# Variants of a minibinder against archaeal ribosomal protein S8

The starting design was a 64-residue, three-helix minibinder that sat with its second helix against archaeal 30S ribosomal protein S8. All structures and binding effects here were computed, not measured.

Target: MSQDIVADGLNQIMNANRVEKKKVVIKRYSKVLIGLLEMMREKGHIDYKVYDKKRLLEVEIKKLNFCKAVKPRYFVKVKDINKYLRRFLPSRNFGTLVISTNLGLLDHQEAYEKNSGGSIIAYFY

Starting design: PDPAVERFLPALKRELKERGLPNRFDADFVAIYLIRRFLRRTGRDDSEAAVMRALAQHRALVAQ

Computed backbone of the complex, before any changes:
Amino acid sequence: MSQDIVADGLNQIMNANRVEKKKVVIKRYSKVLIGLLEMMREKGHIDYKVYDKKRLLEVEIKKLNFCKAVKPRYFVKVKDINKYLRRFLPSRNFGTLVISTNLGLLDHQEAYEKNSGGSIIAYFY
Amino acid sequence: PDPAVERFLPALKRELKERGLPNRFDADFVAIYLIRRFLRRTGRDDSEAAVMRALAQHRALVAQ
């Protein structure tokens, strides 16, 4: 069995999205997955709420075309971020590449502004 | 500490609570993200040191 909570969580969201379900319940989640969901929430793709006592995470899908975890998690320098934007996102100005750094999760624009490289963990649009 | 950061911390606590997140250590990735966004959007120092100082203030507020 896979122990990749982030990949499994994003796959569950995409599977629900593909069949036009609005809500998905996720029973295995981590700090990193929740951080990704917050970034997606702020960009208008989803809402979420953790029900800690029930040990579940509820995600409501708003406007989401695609989300996926990146495997393996490539470590990239700032100068190489643009290469991965072209690889994963439909255009330069559409979508988000998520980079895990010592400061937590940054989107690609913030990573560039901070001159901070890190591990690419996911993308969405 | 920066008075604008002090005013922001109660709002940060409310935002985390609305999402059902624990008030303490489990929310660090979201707290760091929201703190950095606040500092950046208000034209403040959003360096790693500044973010970690604000996070420490947030943790102290939550612990009380």

Binder Phe29, Val30, Tyr33 and Leu34 lay along the target helix spanning Lys31 to Lys43. On one side, binder Arg19 and Leu21 met the target strand around Val50. On the other, binder Arg36 rested on target Leu106, while binder Arg37, Arg40 and Asp46 formed salt bridges with target Asp107, Glu113 and Lys114, respectively. Each round was built on and compared with the reference, the best design up to that point.

1. Of the starting design and the variant with Arg14 to Ala and Glu48 to Pro, neither was predicted to be the better binder. Position 14 had no lasting target contact with either side chain. Pro48 rested on target Leu103, which the glutamate had only grazed, but the pair brought no net gain and was not kept.

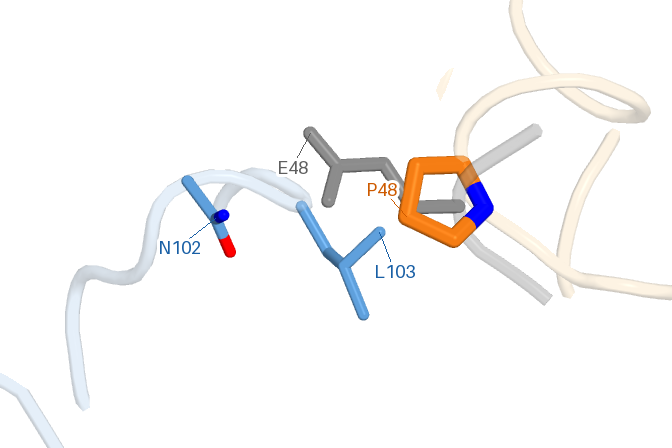
Glu48 to Pro near target Asn102 and Leu103, with the old side chain gray, the new one orange and target residues blue. Only one of the repeated predictions is pictured each time, with dashes for its possible hydrogen bonds; the text counts only contacts that most of the models share.

2. With Leu21 to Asp and Phe29 to Trp, the binder was expected to bind less strongly. Leu21 had covered target Ile34 and Val50, and Phe29 had lain against target Lys31 and Gly35. The variant could not be placed reliably. A charge on a hydrophobic patch or an oversized ring against the helix could each have been responsible.

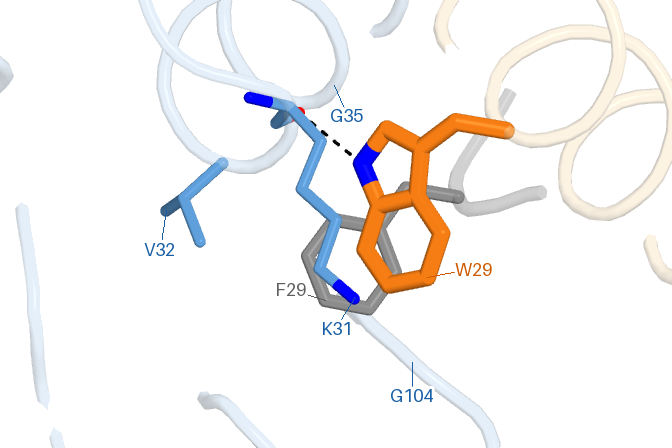
Phe29 to Trp beside target Lys31, Val32, Gly35 and Gly104.

3. Next came Arg19 to Gln, which hurt predicted binding. The arginine had lain against target Glu38, Arg41 and Tyr48, with a salt bridge to Glu38 and a backbone hydrogen bond to target Val50. The variant's placement was uncertain, but the loss suggested that arginine's reach and charge outweighed any repulsion from target Arg41.

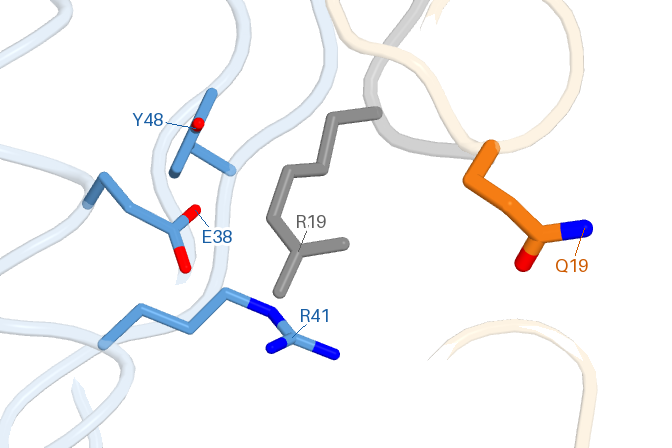
Arg19 to Gln, overlaid on the reference pose, with target Glu38, Arg41 and Tyr48.

4. Phe25 to Asp, Arg36 to Gly and Gln57 to Glu were together predicted to reduce affinity, and gave no dependable pose. Phe25 had only brushed target Lys31 and Gln57 had no regular contact, whereas Arg36 had touched target Leu106 and hydrogen-bonded to the backbone of target Leu103. Glycine, which lacks a side chain and destabilizes helices, was the likeliest cause, though it was not tested alone.

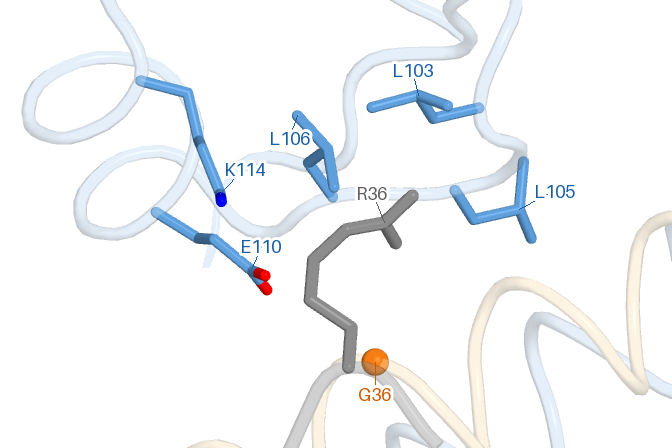
Arg36 to Gly, overlaid on the reference pose, with target Leu103, Leu105 and Leu106.

5. When Asp26 to Val and Val30 to Ser were applied, computed binding went down. Asp26 had been at the fringe of target Lys31, while Val30 had fitted against target Ile34 and Glu38. A small polar serine may have filled that space poorly, but the new contacts were uncertain and the two effects could not be separated.

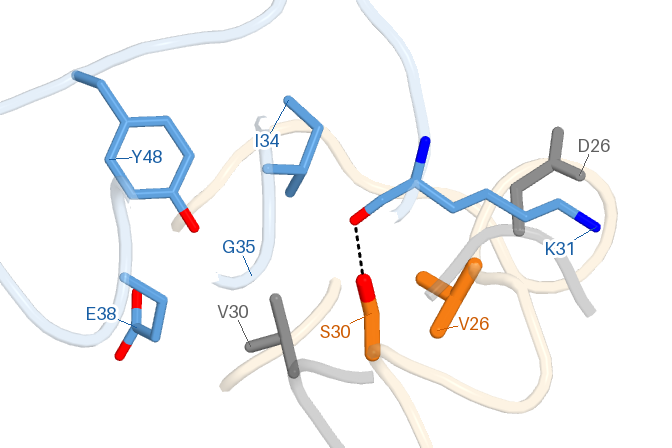
Val30 to Ser and Asp26 to Val near target Lys31, Ile34 and Glu38.

6. Of the reference and the Arg19 to Tyr variant, the better predicted binder was the reference. No trustworthy pose emerged. Like glutamine, tyrosine could not supply the salt bridge to target Glu38, and bulk apparently did not make up for a flexible, positive side chain.

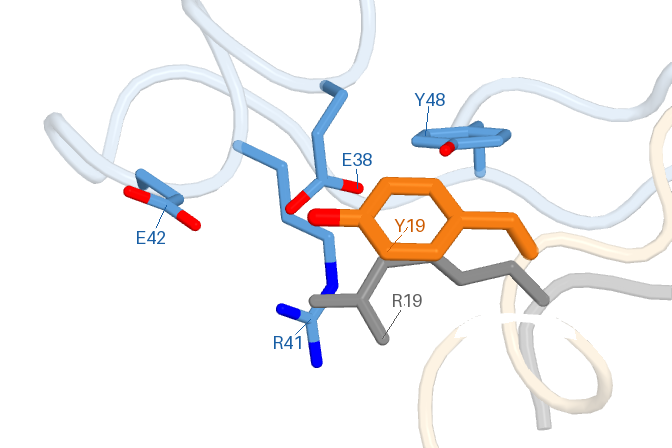
Arg19 to Tyr, overlaid on the reference pose, with target Glu38, Arg41, Glu42 and Tyr48.

7. With Phe25 to Asp alone, the binder was expected to bind more strongly, and this variant became the reference. The phenylalanine had hardly reached target Lys31 and the aspartate made no persistent contact, so local contacts did not explain the gain. Farther away, binder Arg37 came to rest on target Glu42. The result suggested that the loss in round 4 came from its other substitutions.

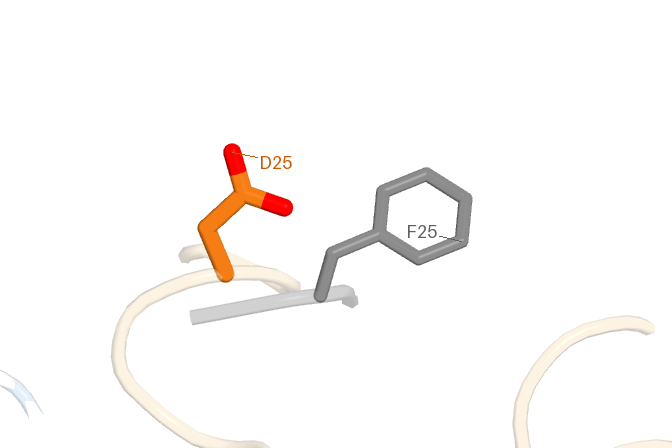
Phe25 to Asp, with no target residue near enough to draw.

8. Glu18 to Arg, compared with the reference, was predicted to leave affinity about the same, and was not kept. The glutamate had skimmed target Lys49, while the arginine sat near the like charge of target Arg41. Binder Arg37 also lost its packing with target Glu42, so neither that contact nor the charge at position 18 seemed decisive.

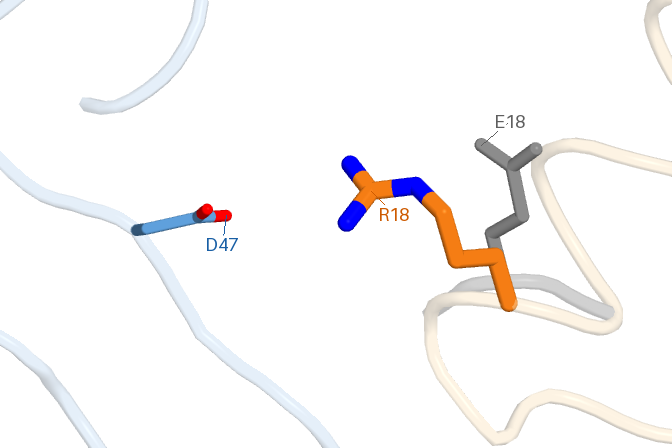
Glu18 to Arg near target Asp47.

9. When Tyr33 to Phe and Arg36 to Gly were applied, modelled binding fell sharply, leaving the pose undetermined. Tyr33, which had sat on target Glu38, Met39 and Glu42, lost its hydroxyl, and position 36 lost the side chain that had reached target Leu103 and Leu106. Gly36 had again accompanied a loss, although the missing hydroxyl could also have mattered.

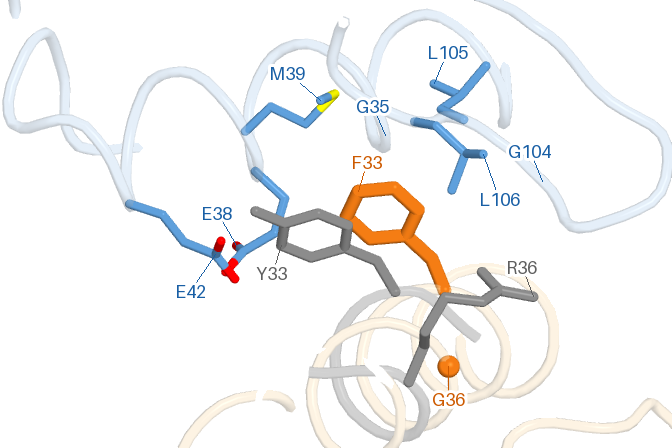
Tyr33 to Phe and Arg36 to Gly beside target Glu38, Met39, Glu42 and Leu106.

10. Applying Glu18 to Arg, Asp26 to His and Asp46 to Ser sent predicted binding far down, with no reliable placement. Asp46 had held target Lys114 through a salt bridge and a backbone hydrogen bond, while Asp26 had lightly touched target Lys31 and Ile34. Since Arg18 alone had been neutral, suspicion fell on the other two, particularly the removal of the charge at position 46.

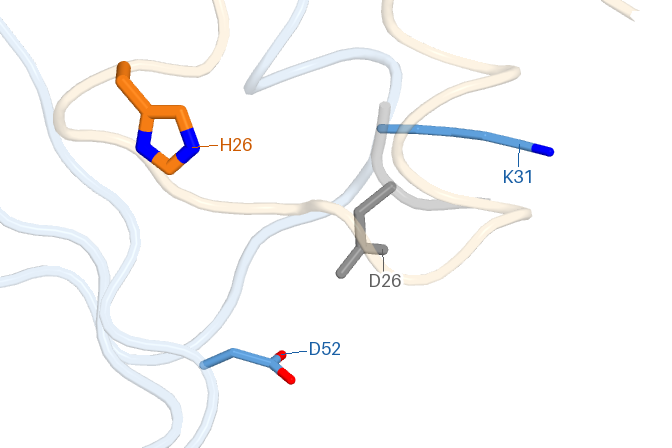
Asp26 to His, overlaid on the reference pose, with target Lys31 and Asp52.

11. Of the reference and the Glu15 to His variant, the better predicted binder by far was the variant, which became the reference. The glutamate had scarcely met target Arg41. Histidine lay against target Arg41 and Glu38 and hydrogen-bonded to the latter, so it probably helped by replacing a negative charge near that acid with a bonding partner. Binder Arg19 meanwhile left those residues for a salt bridge with target Asp47 and a hydrogen bond to the backbone of target Tyr48.

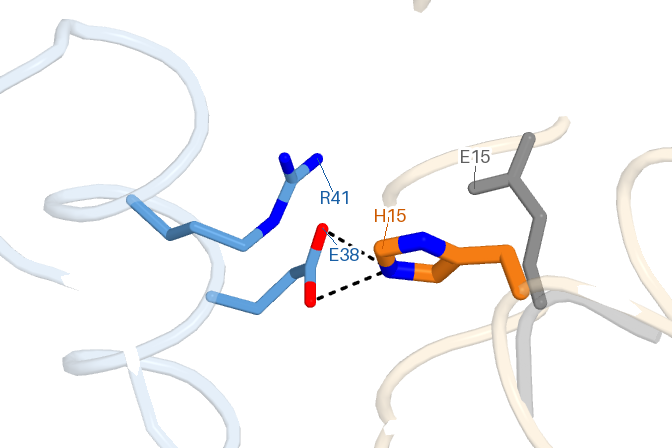
Glu15 to His beside target Glu38 and Arg41.

12. With Asp26 to Glu and Glu48 to Arg, the binder was expected to bind more strongly, and both were carried forward. The longer acid at position 26 kept its contact with target Lys31 and also rested on target Ile34. Arg48 stayed on target Leu103 and added a hydrogen bond to the backbone of target Asn102. Extra reach at either site could have supplied the gain.

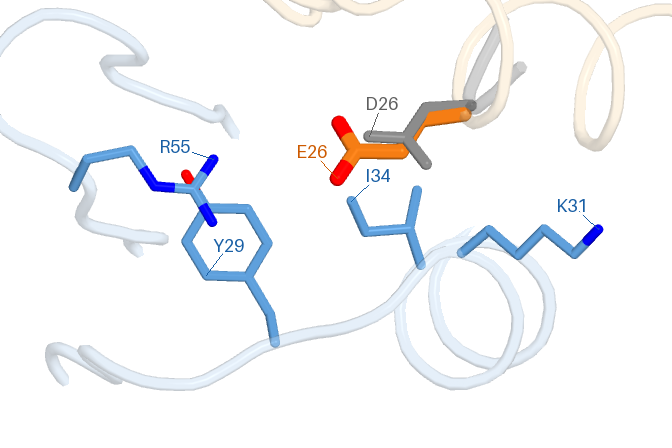
Asp26 to Glu near target Tyr29, Lys31, Ile34 and Arg55.

13. Then came Tyr33 to Lys, which hurt computed binding. Lysine still touched target Met39 and Glu42 and formed salt bridges with target Glu42 and Glu110, but lost the tyrosine's contact with target Glu38. Binder Glu26 also came away from target Lys31 and Ile34. Even among acids, a broad ring able to hydrogen-bond to target Glu42 seemed worth more than a complementary charge.

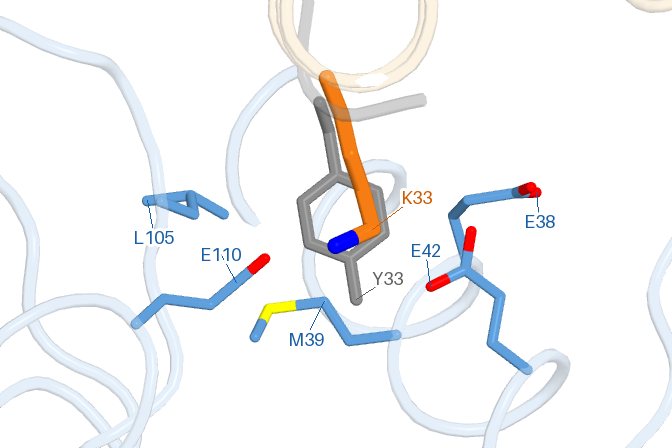
Tyr33 to Lys among target Glu38, Met39, Glu42 and Glu110.

14. Pro22 to Thr, Asp25 to Glu and Glu26 to His were together predicted to enhance affinity, giving a new reference. Where proline had simply leaned on target Asp52, Thr22 hydrogen-bonded to it, as did the backbone of binder Asn23. Unlike proline, threonine offers a backbone NH and a hydroxyl. Glu25 turned a glancing contact with target Lys31 into a salt bridge, and His26 spread over target Tyr29 and Ser30 as well as Lys31 and Ile34. No single substitution could be credited, but His26, also present in round 10, was evidently acceptable in this setting.

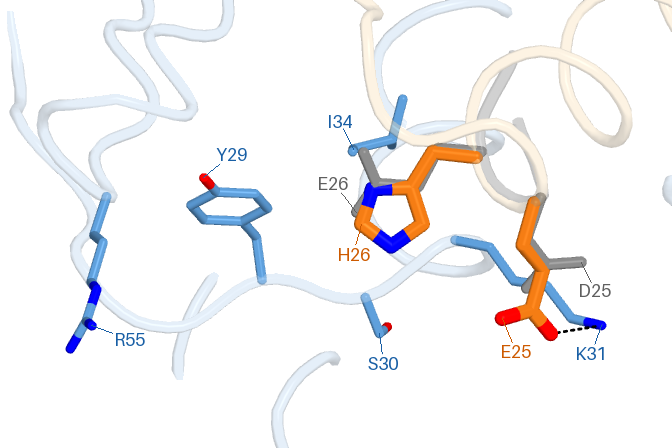
Glu26 to His and Asp25 to Glu beside target Tyr29, Ser30, Lys31 and Ile34.

15. When His15 to Phe, Asn23 to Asp and His26 to Met were applied, predicted binding dropped steeply and the pose became uncertain. Phenylalanine could not reproduce the hydrogen bond from His15 to target Glu38, Asp23 put an acid where the binder had met target Asp52, and methionine replaced the ring lying over target Tyr29 to Lys31. Any of these might have contributed.

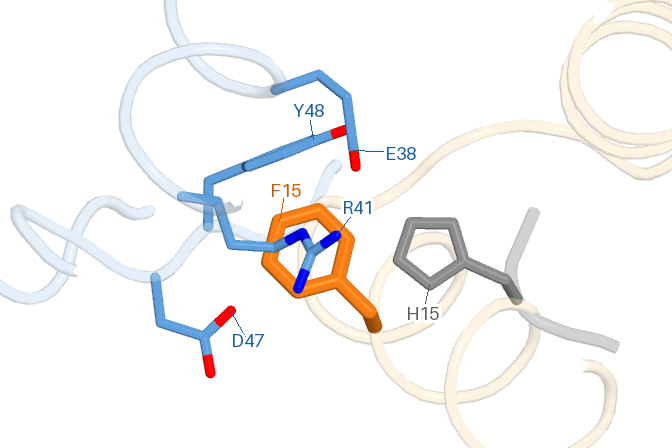
His15 to Phe, overlaid on the reference pose, with target Glu38, Arg41, Asp47 and Tyr48.

16. Of the reference and the His26 to Arg variant, the reference was much the better binder in the prediction. The variant's contacts could not be established. Histidine had nestled against target Tyr29, Ser30, Lys31 and Ile34, where a long, positive side chain may have fitted badly or been repelled by the lysine.

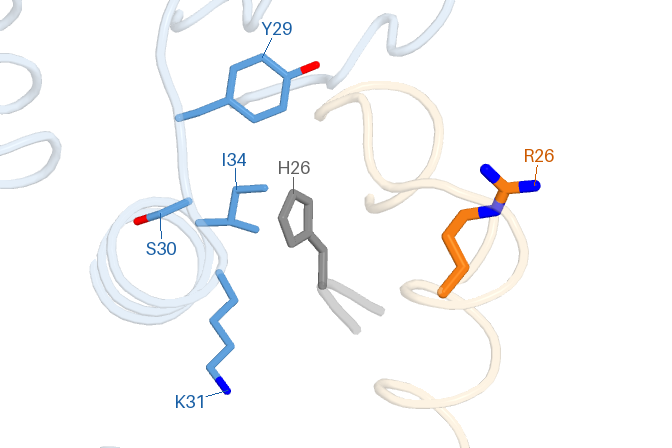
His26 to Arg, overlaid on the reference pose, with target Tyr29, Ser30, Lys31 and Ile34.

17. With Arg19 to Phe, Phe29 to Gln and Ser47 to Trp, the binder was expected to bind far less strongly, and had no well-defined pose. The variant gave up the charge that paired Arg19 with target Asp47 and the Phe29 ring that covered target Lys31, Val32, Gly35 and Leu105. It also added bulk where Ser47 had just reached target Lys114. The share of each was unresolved.

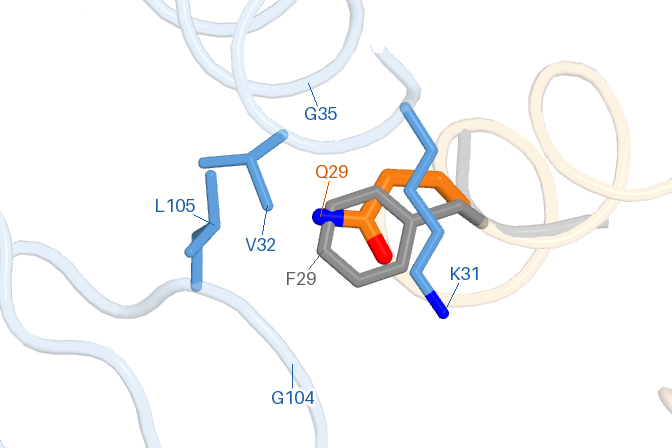
Phe29 to Gln among target Lys31, Val32, Gly35 and Leu105.

18. This round combined His15 to Gln, Leu21 to Trp and His26 to Tyr, which badly hurt modelled binding. The variant could not be positioned with confidence. Larger rings may have crowded target Ile34, which both Leu21 and His26 had touched, and glutamine may not have matched the fit of His15 against target Glu38 and Arg41.

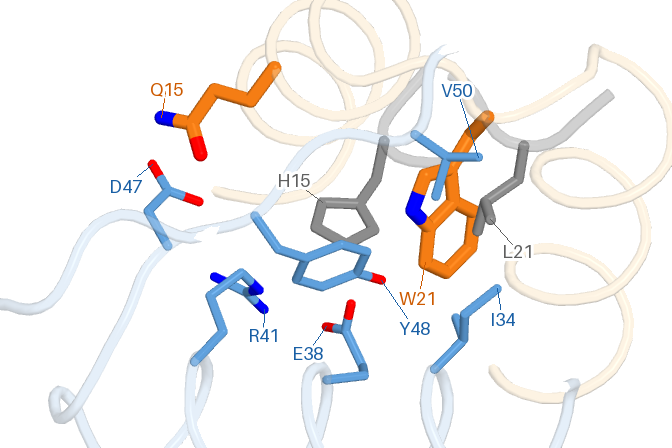
Leu21 to Trp and His15 to Gln, overlaid on the reference pose, with target Ile34, Glu38, Arg41 and Val50.

The best design overall was the round 14 variant, which had a confidently modelled interface and was predicted to bind far better than the start. Its net substitutions were Glu15 to His, Pro22 to Thr, Phe25 to Glu, Asp26 to His and Glu48 to Arg.

Final design: PDPAVERFLPALKRHLKERGLTNREHADFVAIYLIRRFLRRTGRDDSRAAVMRALAQHRALVAQ

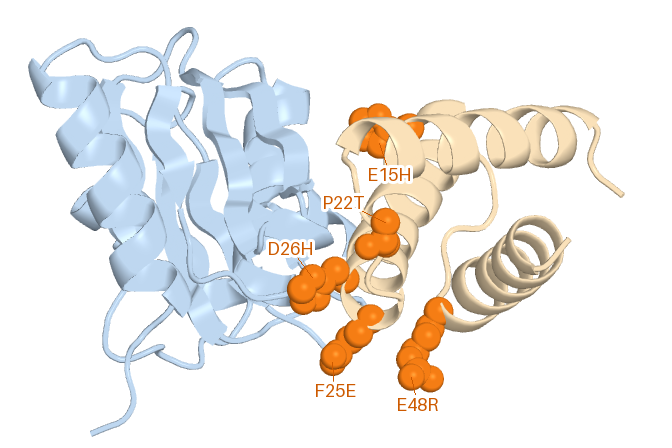
The final complex, with the target pale blue, the binder pale orange and side chains that differ from the start as orange spheres.

The predictions favored a binder with a closely packed center: Leu21 on target Ile34 and Val50, Phe29 over target Val32, Gly35 and Leu105, and Tyr33 across target Glu38, Met39 and Glu42. Beside it they favored a hydrogen-bonding histidine at position 15 for target Glu38, a long, positive arginine at 19 for target Asp47 and Tyr48, and a compact histidine at 26. Single substitutions supported the choices at 15, 19, 26 and 33, whereas the case for Leu21 and Phe29 rested on contacts and combined substitutions.

At the rim, the favored design offered hydrogen-bond donors at positions 22 and 23 to target Asp52, acids at 25 and 46 to target Lys31 and Lys114, and arginines at 36, 37, 40 and 41 to the acidic surface formed by target Glu42, Asp107, Glu110 and Glu113. Binder positions 14, 18 and 48 tolerated the changes tried. The predictions disfavored glutamine or tyrosine at 19, arginine at 26 and lysine at 33, despite that lysine's new salt bridges. Less certainly, they argued against glycine at 36, serine at 30 or 46, and polar or oversized side chains at 21 and 29.